Fitting a nanobody to a DUF7693 domain

The site on this target, a DUF7693 domain-containing protein from Pseudomonadaceae, poses a problem of mixed chemistry. Its strands and neighboring loops set leucine, valine and alanine among threonines, histidines and aspartates, so a binder must cover greasy patches without stranding polar groups. Every structure and binding effect here comes from computation, not measurement.

Target: MNQPAANVTNLPAREVYQRLKDVCLGTATARRHGQQNWNDVHSGLVTIDIDGWLITLNKEAGALDYCAACTTPDGRHSDMHSWAERGTDPLELLSVWERGRLEAVLETLR

Starting nanobody: QVQLVETGGGLVQPGGSLRLSCTASGFTDSILIMTWYRQAPGKQRELVAVITDLGNTPNYTDSVRGRFTISRDNTKNMVYLQMNSLKPEDTAVYYCNVAGGFSWGQGTQVTVSS

The predicted pose of the binder on its target:
Amino acid sequence: MNQPAANVTNLPAREVYQRLKDVCLGTATARRHGQQNWNDVHSGLVTIDIDGWLITLNKEAGALDYCAACTTPDGRHSDMHSWAERGTDPLELLSVWERGRLEAVLETLR
Amino acid sequence: QVQLVETGGGLVQPGGSLRLSCTASGFTDSILIMTWYRQAPGKQRELVAVITDLGNTPNYTDSVRGRFTISRDNTKNMVYLQMNSLKPEDTAVYYCNVAGGFSWGQGTQVTVSS
């Protein structure tokens, strides 16, 4: 008998922020998820893979806008509706420096 | 414009089954992660199930695990929720969405009543 132990639970915005910060610091690797490259989307949702974490980001008029959702390798899931109940979006936790670094990394994804 | 259309709801006896369908259209990019939520009267909307576009294992909230199955047909941009062994506490309006989407459809009412 082998069932996954992970339950779907809320995933706090600060935990998602830390995963994004890890990319900025170079301690985690971001990769394209799906068929679209970050650079080819001007507006809309784009999902990236950060060491198994699937993070969906909204791009608006060429710029990183908000973090829409995240699913972890152990099956946890949360989205902007859940984070709004707690008052913050993971991208709002990034400094101006971290946001700029993240955008630079996203522009290099294959 | 993004559109989400849920169908398949209805009135059913406890222990019965229903199959919900979700059609997603109006996206300019690939639909990557799809979810089902439900909202019972007087309660907050809760996540029911999630499925990714790459065939990762679907996941469920504990109250439906083993009874509900989420699946998708990428060629038709369809997402399904097979609901078996329905209980009165499953009574709710069910909504699908892309993960993180702002737009919601009208939902489909599921009523489980003896």
């Amino acid at each position: 008998m082998n069932q996954p132990a992970a339950n779907v639970t809320n995933l706090p915005a600060r935990e998602v922020y830390q995963r994004l910060k890890d990319v900025c610091l170079g301690t985690a690797t971001a990769r394209r998820h799906g068929q679209q490259n970050w650079n080819d989307v001007h507006s809309g949702l784009v999902t990236i893979d950060i060491d198994g974490w699937l993070i969906t980001l909204n791009k608006e008029a060429g710029a990183l806008d908000y973090c829409a959702a995240c699913t972890t390798p152990d099956g946890r899931h949360s989205d902007m509706h859940s984070w709004a109940e707690r008052g913050t979006d993971p991208l709002e936790l990034l400094s101006v420096w971290e946001r700029g670094r993240l955008e630079a990394v996203l522009e290099t994804l294959r | 414009q993004v559109q989400l259309v849920e169908t398949g709801g209805g009135l059913v006896q406890p222990g019965g089954s229903l199959r919900l369908s979700c059609t997603a259209s109006g996206f300019t990019d690939s639909i990557l992660i799809m979810t089902w939520y439900r909202q019972a009267p007087g309660k907050q909307r809760e996540l029911v199930a999630v499925i990714t576009d790459l065939g990762n294992t679907p996941n469920y909230t504990d109250s439906v695990r083993g009874r509900f199955t989420i699946s998708r047909d990428n060629t038709k941009n369809m997402v399904y929720l097979q609901m078996n062994s329905l209980k009165p506490e499953d009574t709710a309006v069910y909504y699908c969405n892309v993960a993180g989407g702002f737009s919601w459809g009208q939902g489909t009412q599921v009523t489980v009543s003896s």

Numbering is sequential along each chain, not by an antibody scheme. Each variant is built from and compared with the reference, the best design so far.

Q: Binder V50 grazes target H77, while binder N59 packs on target V8 and hydrogen-bonds to the G75 backbone. Which way do V50→T and N59→R, both in CDR2, shift predicted affinity?

A: Sharply downward, with no reliable pose. Arginine may be too long to keep asparagine's backbone bond, though the more polar threonine could also contribute.

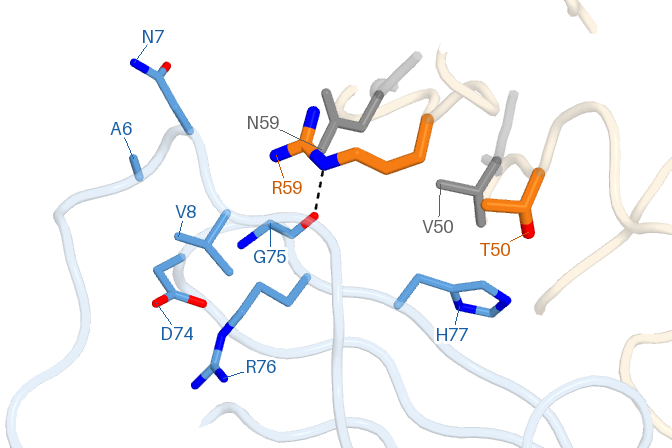
N59→R and V50→T near target V8, G75 and H77, with old side chains gray, new ones orange and target residues blue. Each close-up shows one of several predicted models, with close polar atoms joined by dashes; the text goes by what most predictions agree on, which may be fewer bonds.

Q: In CDR1, D29 has no steady partner and S30 brushes target Q36; in CDR3, G100 lies lightly against target Y66, A68, A69, D79 and M80. Does the D29→N, S30→T, G100→Q variant retain less predicted affinity than the reference?

A: Yes, far less, and its placement is uncertain. Glutamine may not fit where glycine approaches the target.

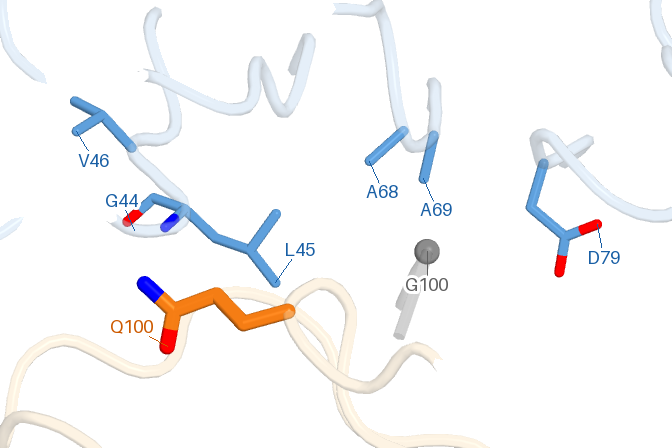
G100→Q, overlaid on the earlier pose, near target A68, A69 and D79.

Q: Binder L32 packs on target T47, N59 holds target V8 and G75, and the G101 backbone bonds to target H81. How does L32→H, N59→R, G101→S stack up on predicted binding?

A: Behind the reference, without a dependable pose. N59→R recurs, making it a suspect, although histidine also brings polarity to a packing position.

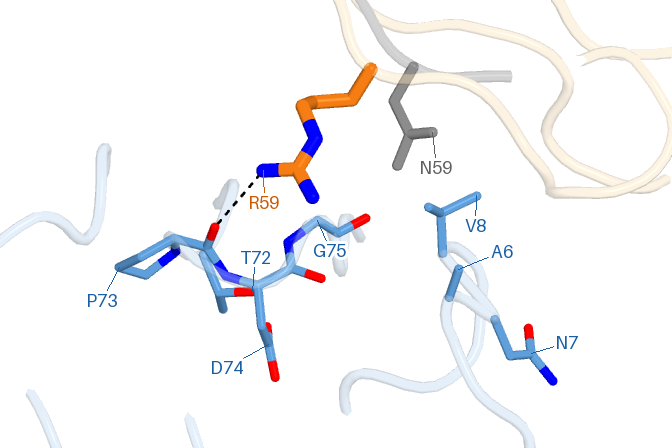
N59→R near target A6, V8 and G75.

Q: In CDR3, G100 skims target A68 and A69, G101 bonds to target H81, and F102 packs on target Y66 and M80. True or false: G100→L, G101→L and F102→N would cost predicted binding.

A: True, and heavily; no clear pose emerges. Replacing both glycines probably crowds and stiffens the loop.

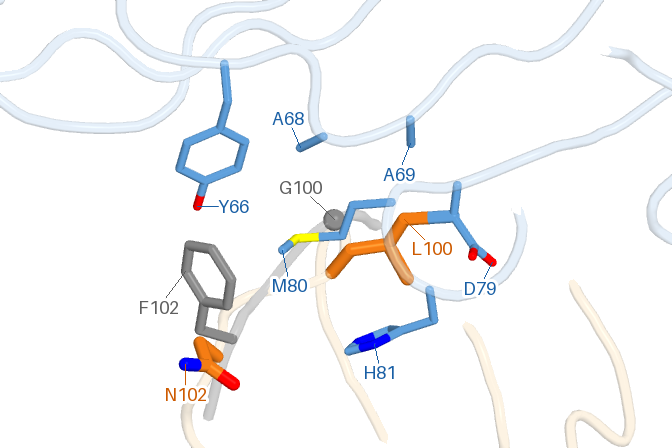
G100→L and F102→N near target Y66, A69 and M80.

Q: Binder T35 in CDR1 packs on target H77, and T52 in CDR2 on target L54. Predict how T35→I and T52→L shift affinity.

A: Downward; affinity likely drops steeply, and the pose is unresolved. These threonines may already fill the space available against the strands.

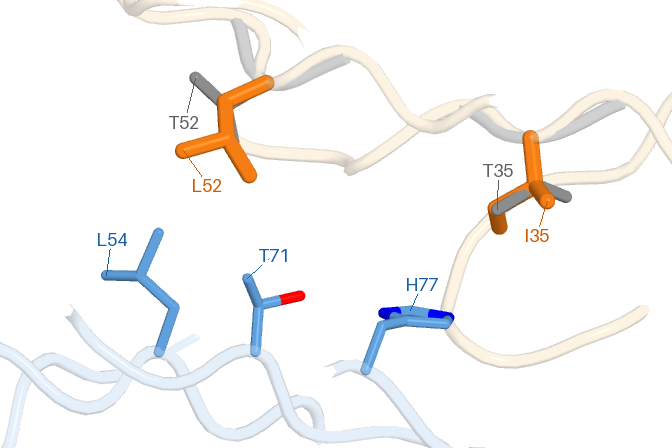
T52→L and T35→I, overlaid on the earlier pose, near target L54 and H77.

Q: Binder V50 grazes target H77, N59 grips V8 and G75, and G100 skims A68 and A69. With V50→E, N59→S and G100→I, does less predicted affinity remain?

A: Yes, much less, with no trustworthy placement. Burying a charge, shortening a hydrogen-bonding side chain or crowding the alanines could each be responsible.

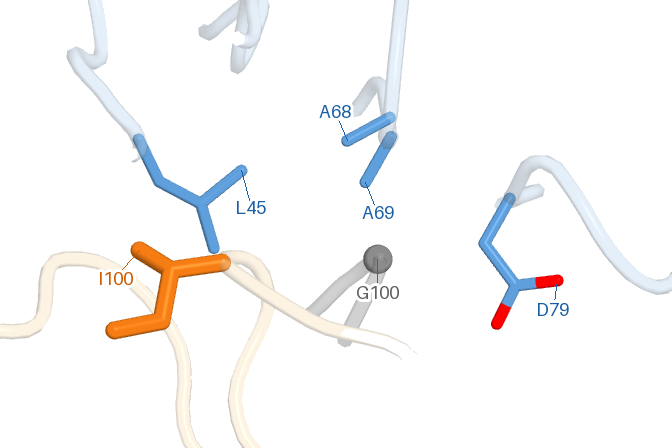
G100→I, overlaid on the earlier pose, near target L45, A68 and A69.

Q: Binder S30 brushes target Q36, and N56 in CDR2 has no regular contact. How does S30→V with N56→S compare on predicted binding?

A: Roughly level, so the reference stays. Neither new residue holds the target, suggesting that both sit outside the working interface.

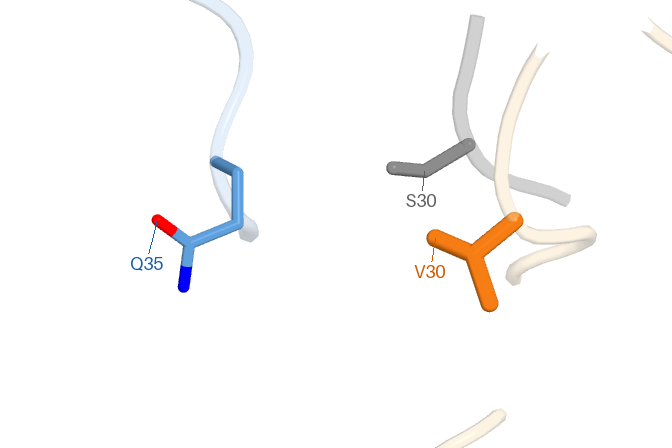
S30→V near target Q35.

Q: Binder D29 has no steady partner, while A99 in CDR3 lightly meets target L45, T56, A68, A69 and H77. True or false: D29→G with A99→R would cost predicted binding.

A: True, and the pose becomes doubtful. Arginine may be too large for alanine's enclosed spot, or glycine may loosen CDR1.

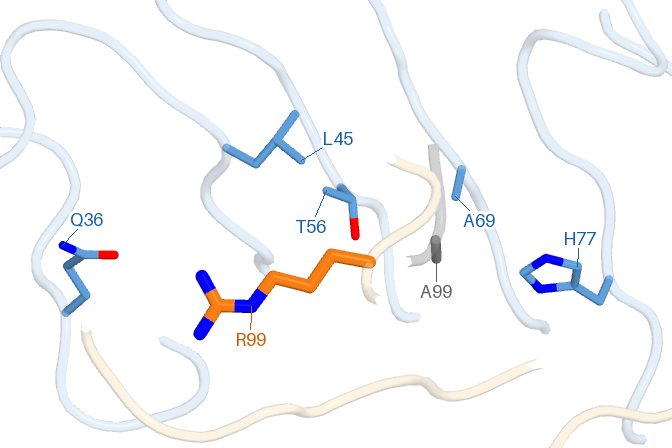
A99→R near target L45, T56 and H77.

Q: Binder T28 brushes target Q36, V98 brushes L45, and G100 skims A68 and A69. Which way do T28→I, V98→I and G100→A move predicted affinity?

A: Downward, leaving no convincing pose. Even a methyl group may be unwelcome at 100, though either isoleucine could be the cause.

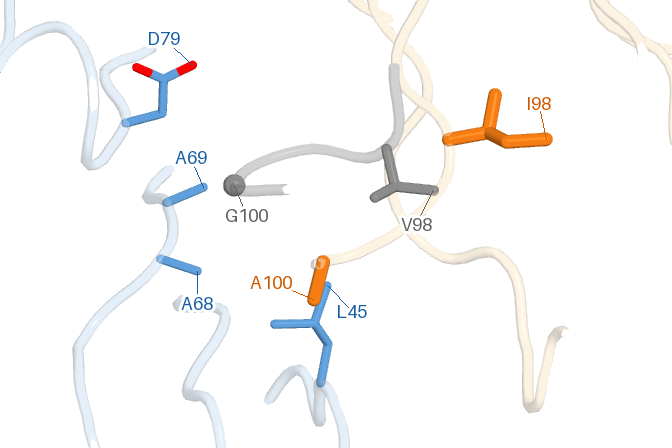
G100→A and V98→I, overlaid on the earlier pose, near target L45 and A69.

Q: The binder's G101 backbone bonds to target H81, and F102 packs on target Y66 and M80. Does G101→S with F102→M retain less predicted affinity?

A: No, about the same, and neither is kept. Serine preserves the backbone bond, which needs no particular side chain, and methionine still packs on M80. Binder N59 and R65 gain bonds to the target A6 backbone.

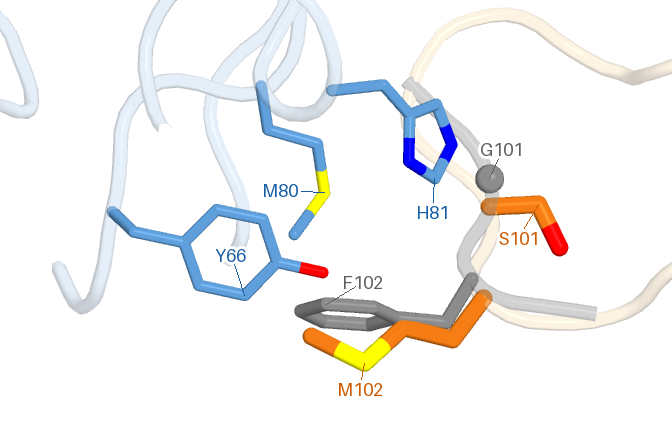
F102→M and G101→S near target Y66, M80 and H81.

Q: Binder T57 in CDR2 has no steady contact, and F102 rests on target Y66 and M80. How does T57→I with F102→M stack up on predicted binding?

A: Ahead, and it becomes the reference. Yet I57 finds no regular partner, M102 only grazes Y66 and M80, and G101 loses its bond to H81. The contacts do not explain the gain.

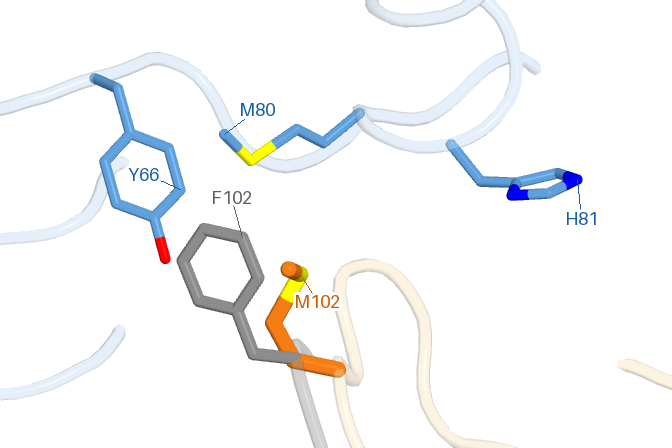
F102→M near target Y66, M80 and H81.

Q: Binder L32 now packs on target H33 and G34, and G101 has no lasting contact. True or false: L32→F with G101→S would cost predicted binding.

A: False; binding is about unchanged, and the reference stands. F32 also reaches target T47, and S101 brushes L45 and H81, apparently to little benefit.

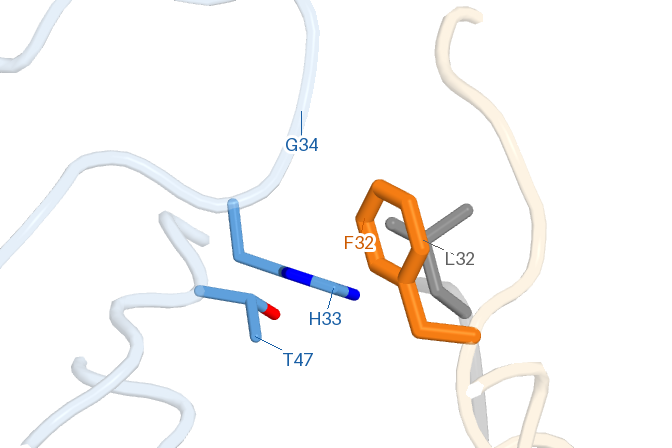
L32→F near target H33, G34 and T47.

Q: Binder L32 rests on target H33 and G34, G101 is free, and M102 grazes Y66 and M80. Predict how L32→F, G101→S and M102→R shift affinity.

A: Neither direction; affinity is likely unchanged, and none is kept. F32 again adds T47, the S101 backbone bonds to H81, and R102 bonds to Y66 while packing on it and M80. Only arginine differs from the previous variant, so position 102 seems tolerant of charge.

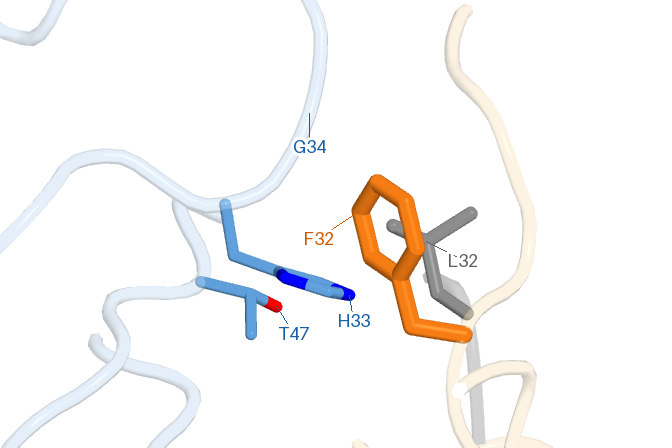
L32→F near target H33, G34 and T47.

Q: In CDR1, I33 packs on target L54 and T35 on target H77. Does I33→L with T35→L retain less predicted affinity?

A: Yes, far less, and no pose is secure. Both variants that enlarge T35 fare badly, hinting at little room beside H77, though each carries another substitution.

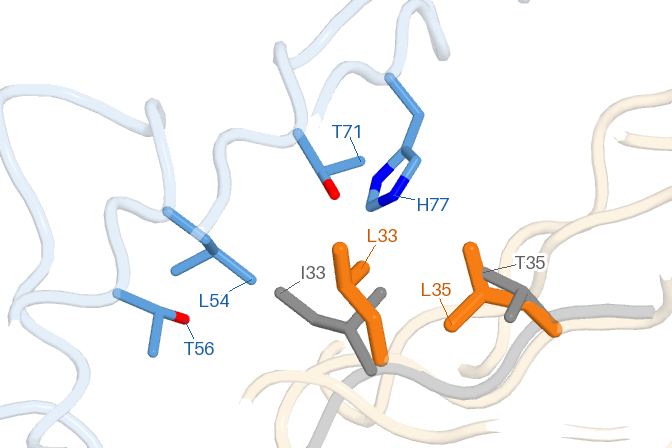
I33→L and T35→L, overlaid on the earlier pose, near target L54 and H77.

Q: Binder I33 packs on target L54, the binder's own L54 packs on target H33 and L54, and M102 grazes Y66 and M80. How does I33→V, L54→G, M102→R compare on predicted binding?

A: Roughly level, so the reference remains. V33 keeps its packing, G54 loses touch, and R102 only brushes Y66. The binder's leucine at 54 appears dispensable.

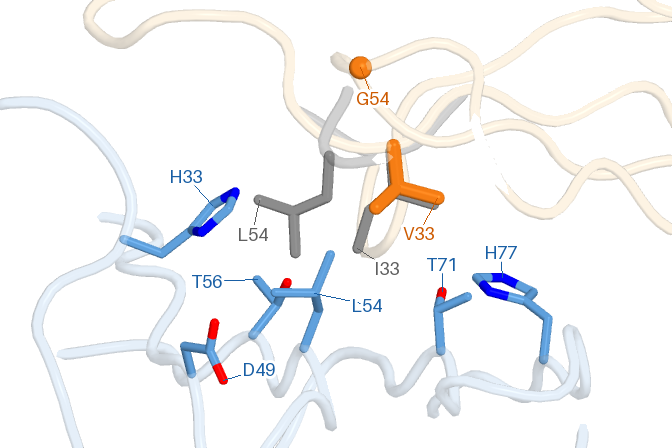
I33→V and L54→G near target H33 and L54.

Q: Binder L32 packs on target H33 and G34, I33 packs on target L54, and P58 in CDR2 has no steady contact. True or false: L32→F, I33→V and P58→T would cost predicted binding.

A: False; it gains binding, and all three carry forward. F32 merely brushes target Q36, V33 grazes L54 and T71, T58 stays free, and binder L54 leaves target H33. However, binder V50 now packs on target V8, D62 bonds to N7, and R65 bonds to the A6 backbone. Removing proline may help CDR2 settle against this loop, but its effect is not isolated.

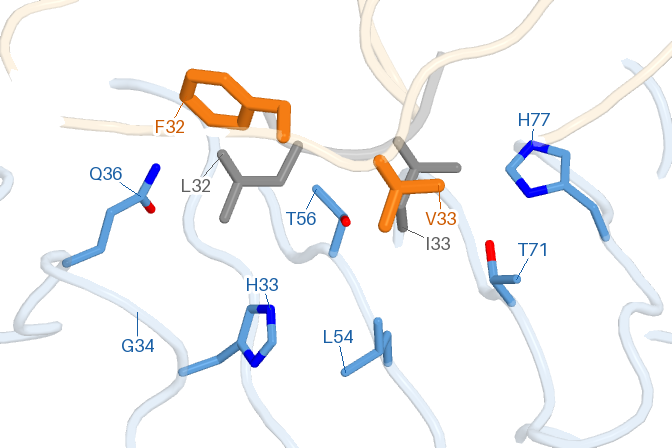
I33→V and L32→F near target Q36, L54 and T71.

Q: Binder D29 remains unpartnered, while N59 bonds to the backbone of target A6 and G75 and packs on V8 and G75. Which way do D29→G and N59→R shift predicted affinity?

A: Far downward, with no reliable pose. Asparagine's short amide plausibly bridges these loops as arginine cannot, although D29→G also appears in an earlier losing variant.

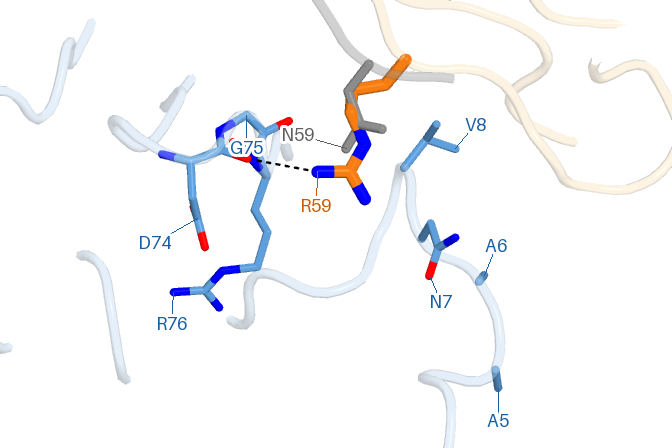
N59→R near target A6, V8 and G75.

Q: Binder F32 brushes target Q36, and G101 brushes target L45. Does F32→V with G101→S retain less predicted affinity?

A: No, it holds more, and becomes the reference. V32 packs on target H33 and T47, while S101 still just brushes L45. The compact valine may seat better than the ring, though serine could share the credit.

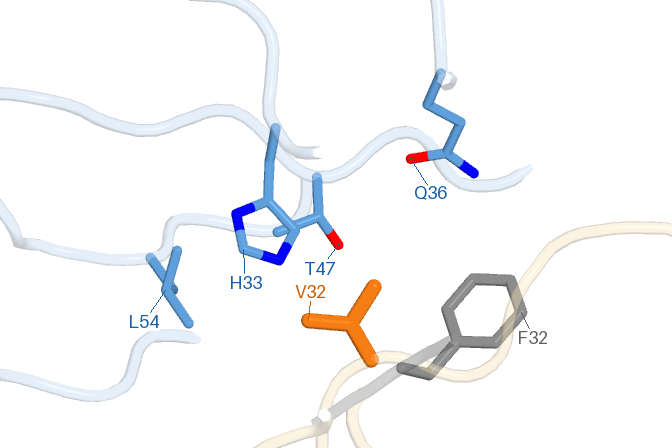
F32→V near target H33, Q36 and T47.

Q: Binder D53 in CDR2 bonds to and packs on target H33, and G100 skims target L45, A68 and A69. How does D53→P with G100→R stack up on predicted binding?

A: Far behind. P53 packs on target L54 but cannot supply aspartate's hydrogen bond, and R100 packs on L45. Binder V32 loses H33 and T47, and R65 loses A6, suggesting that the whole nanobody is nudged out of place.

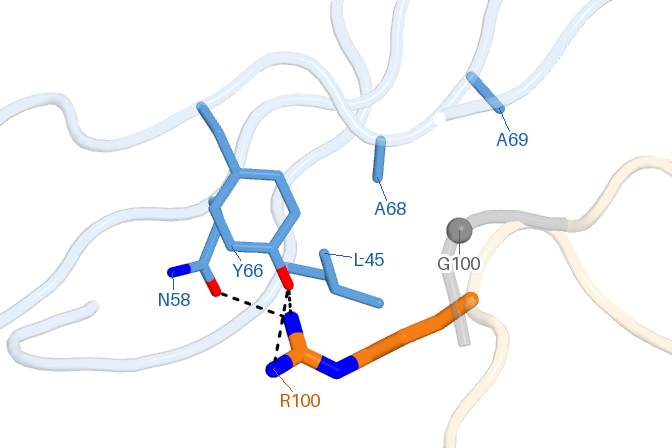
G100→R near target L45, A68 and A69.

The best design overall is the reference formed by F32→V and G101→S. It differs from the start by L32→V, I33→V, T57→I, P58→T, F102→M and G101→S, has a confidently modelled interface, and is predicted to bind far better.

Final nanobody: QVQLVETGGGLVQPGGSLRLSCTASGFTDSIVVMTWYRQAPGKQRELVAVITDLGNITNYTDSVRGRFTISRDNTKNMVYLQMNSLKPEDTAVYYCNVAGSMSWGQGTQVTVSS

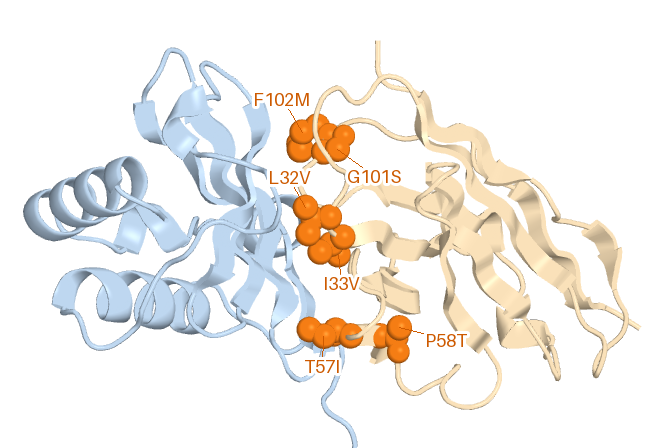
The final complex, with the target pale blue, the binder pale orange and side chains that differ from the start as orange spheres.

The predictions favor modest nonpolar side chains on this target's exposed patches: binder V32 on target H33 and T47, V50 on V8 and H77, framework L47 on V8, T9 and H77, and I57 on P73. Small threonines at binder 35 and 52 suit target H77 and L54. Polar anchors complete the interface, with binder D53 bonding to target H33, Y37 to D79, N59 to the A6 and G75 backbone, and R65 to the A6 backbone.

They disfavor enlarging binder T35, T52 or A99, making V50 polar, and replacing N59, D53, G100 or possibly D29, though all these substitutions come in combinations. Binder positions 30, 54, 56, 101 and 102 appear more forgiving. Overall, the predictions favor a close fit and well-placed hydrogen bonds over added bulk.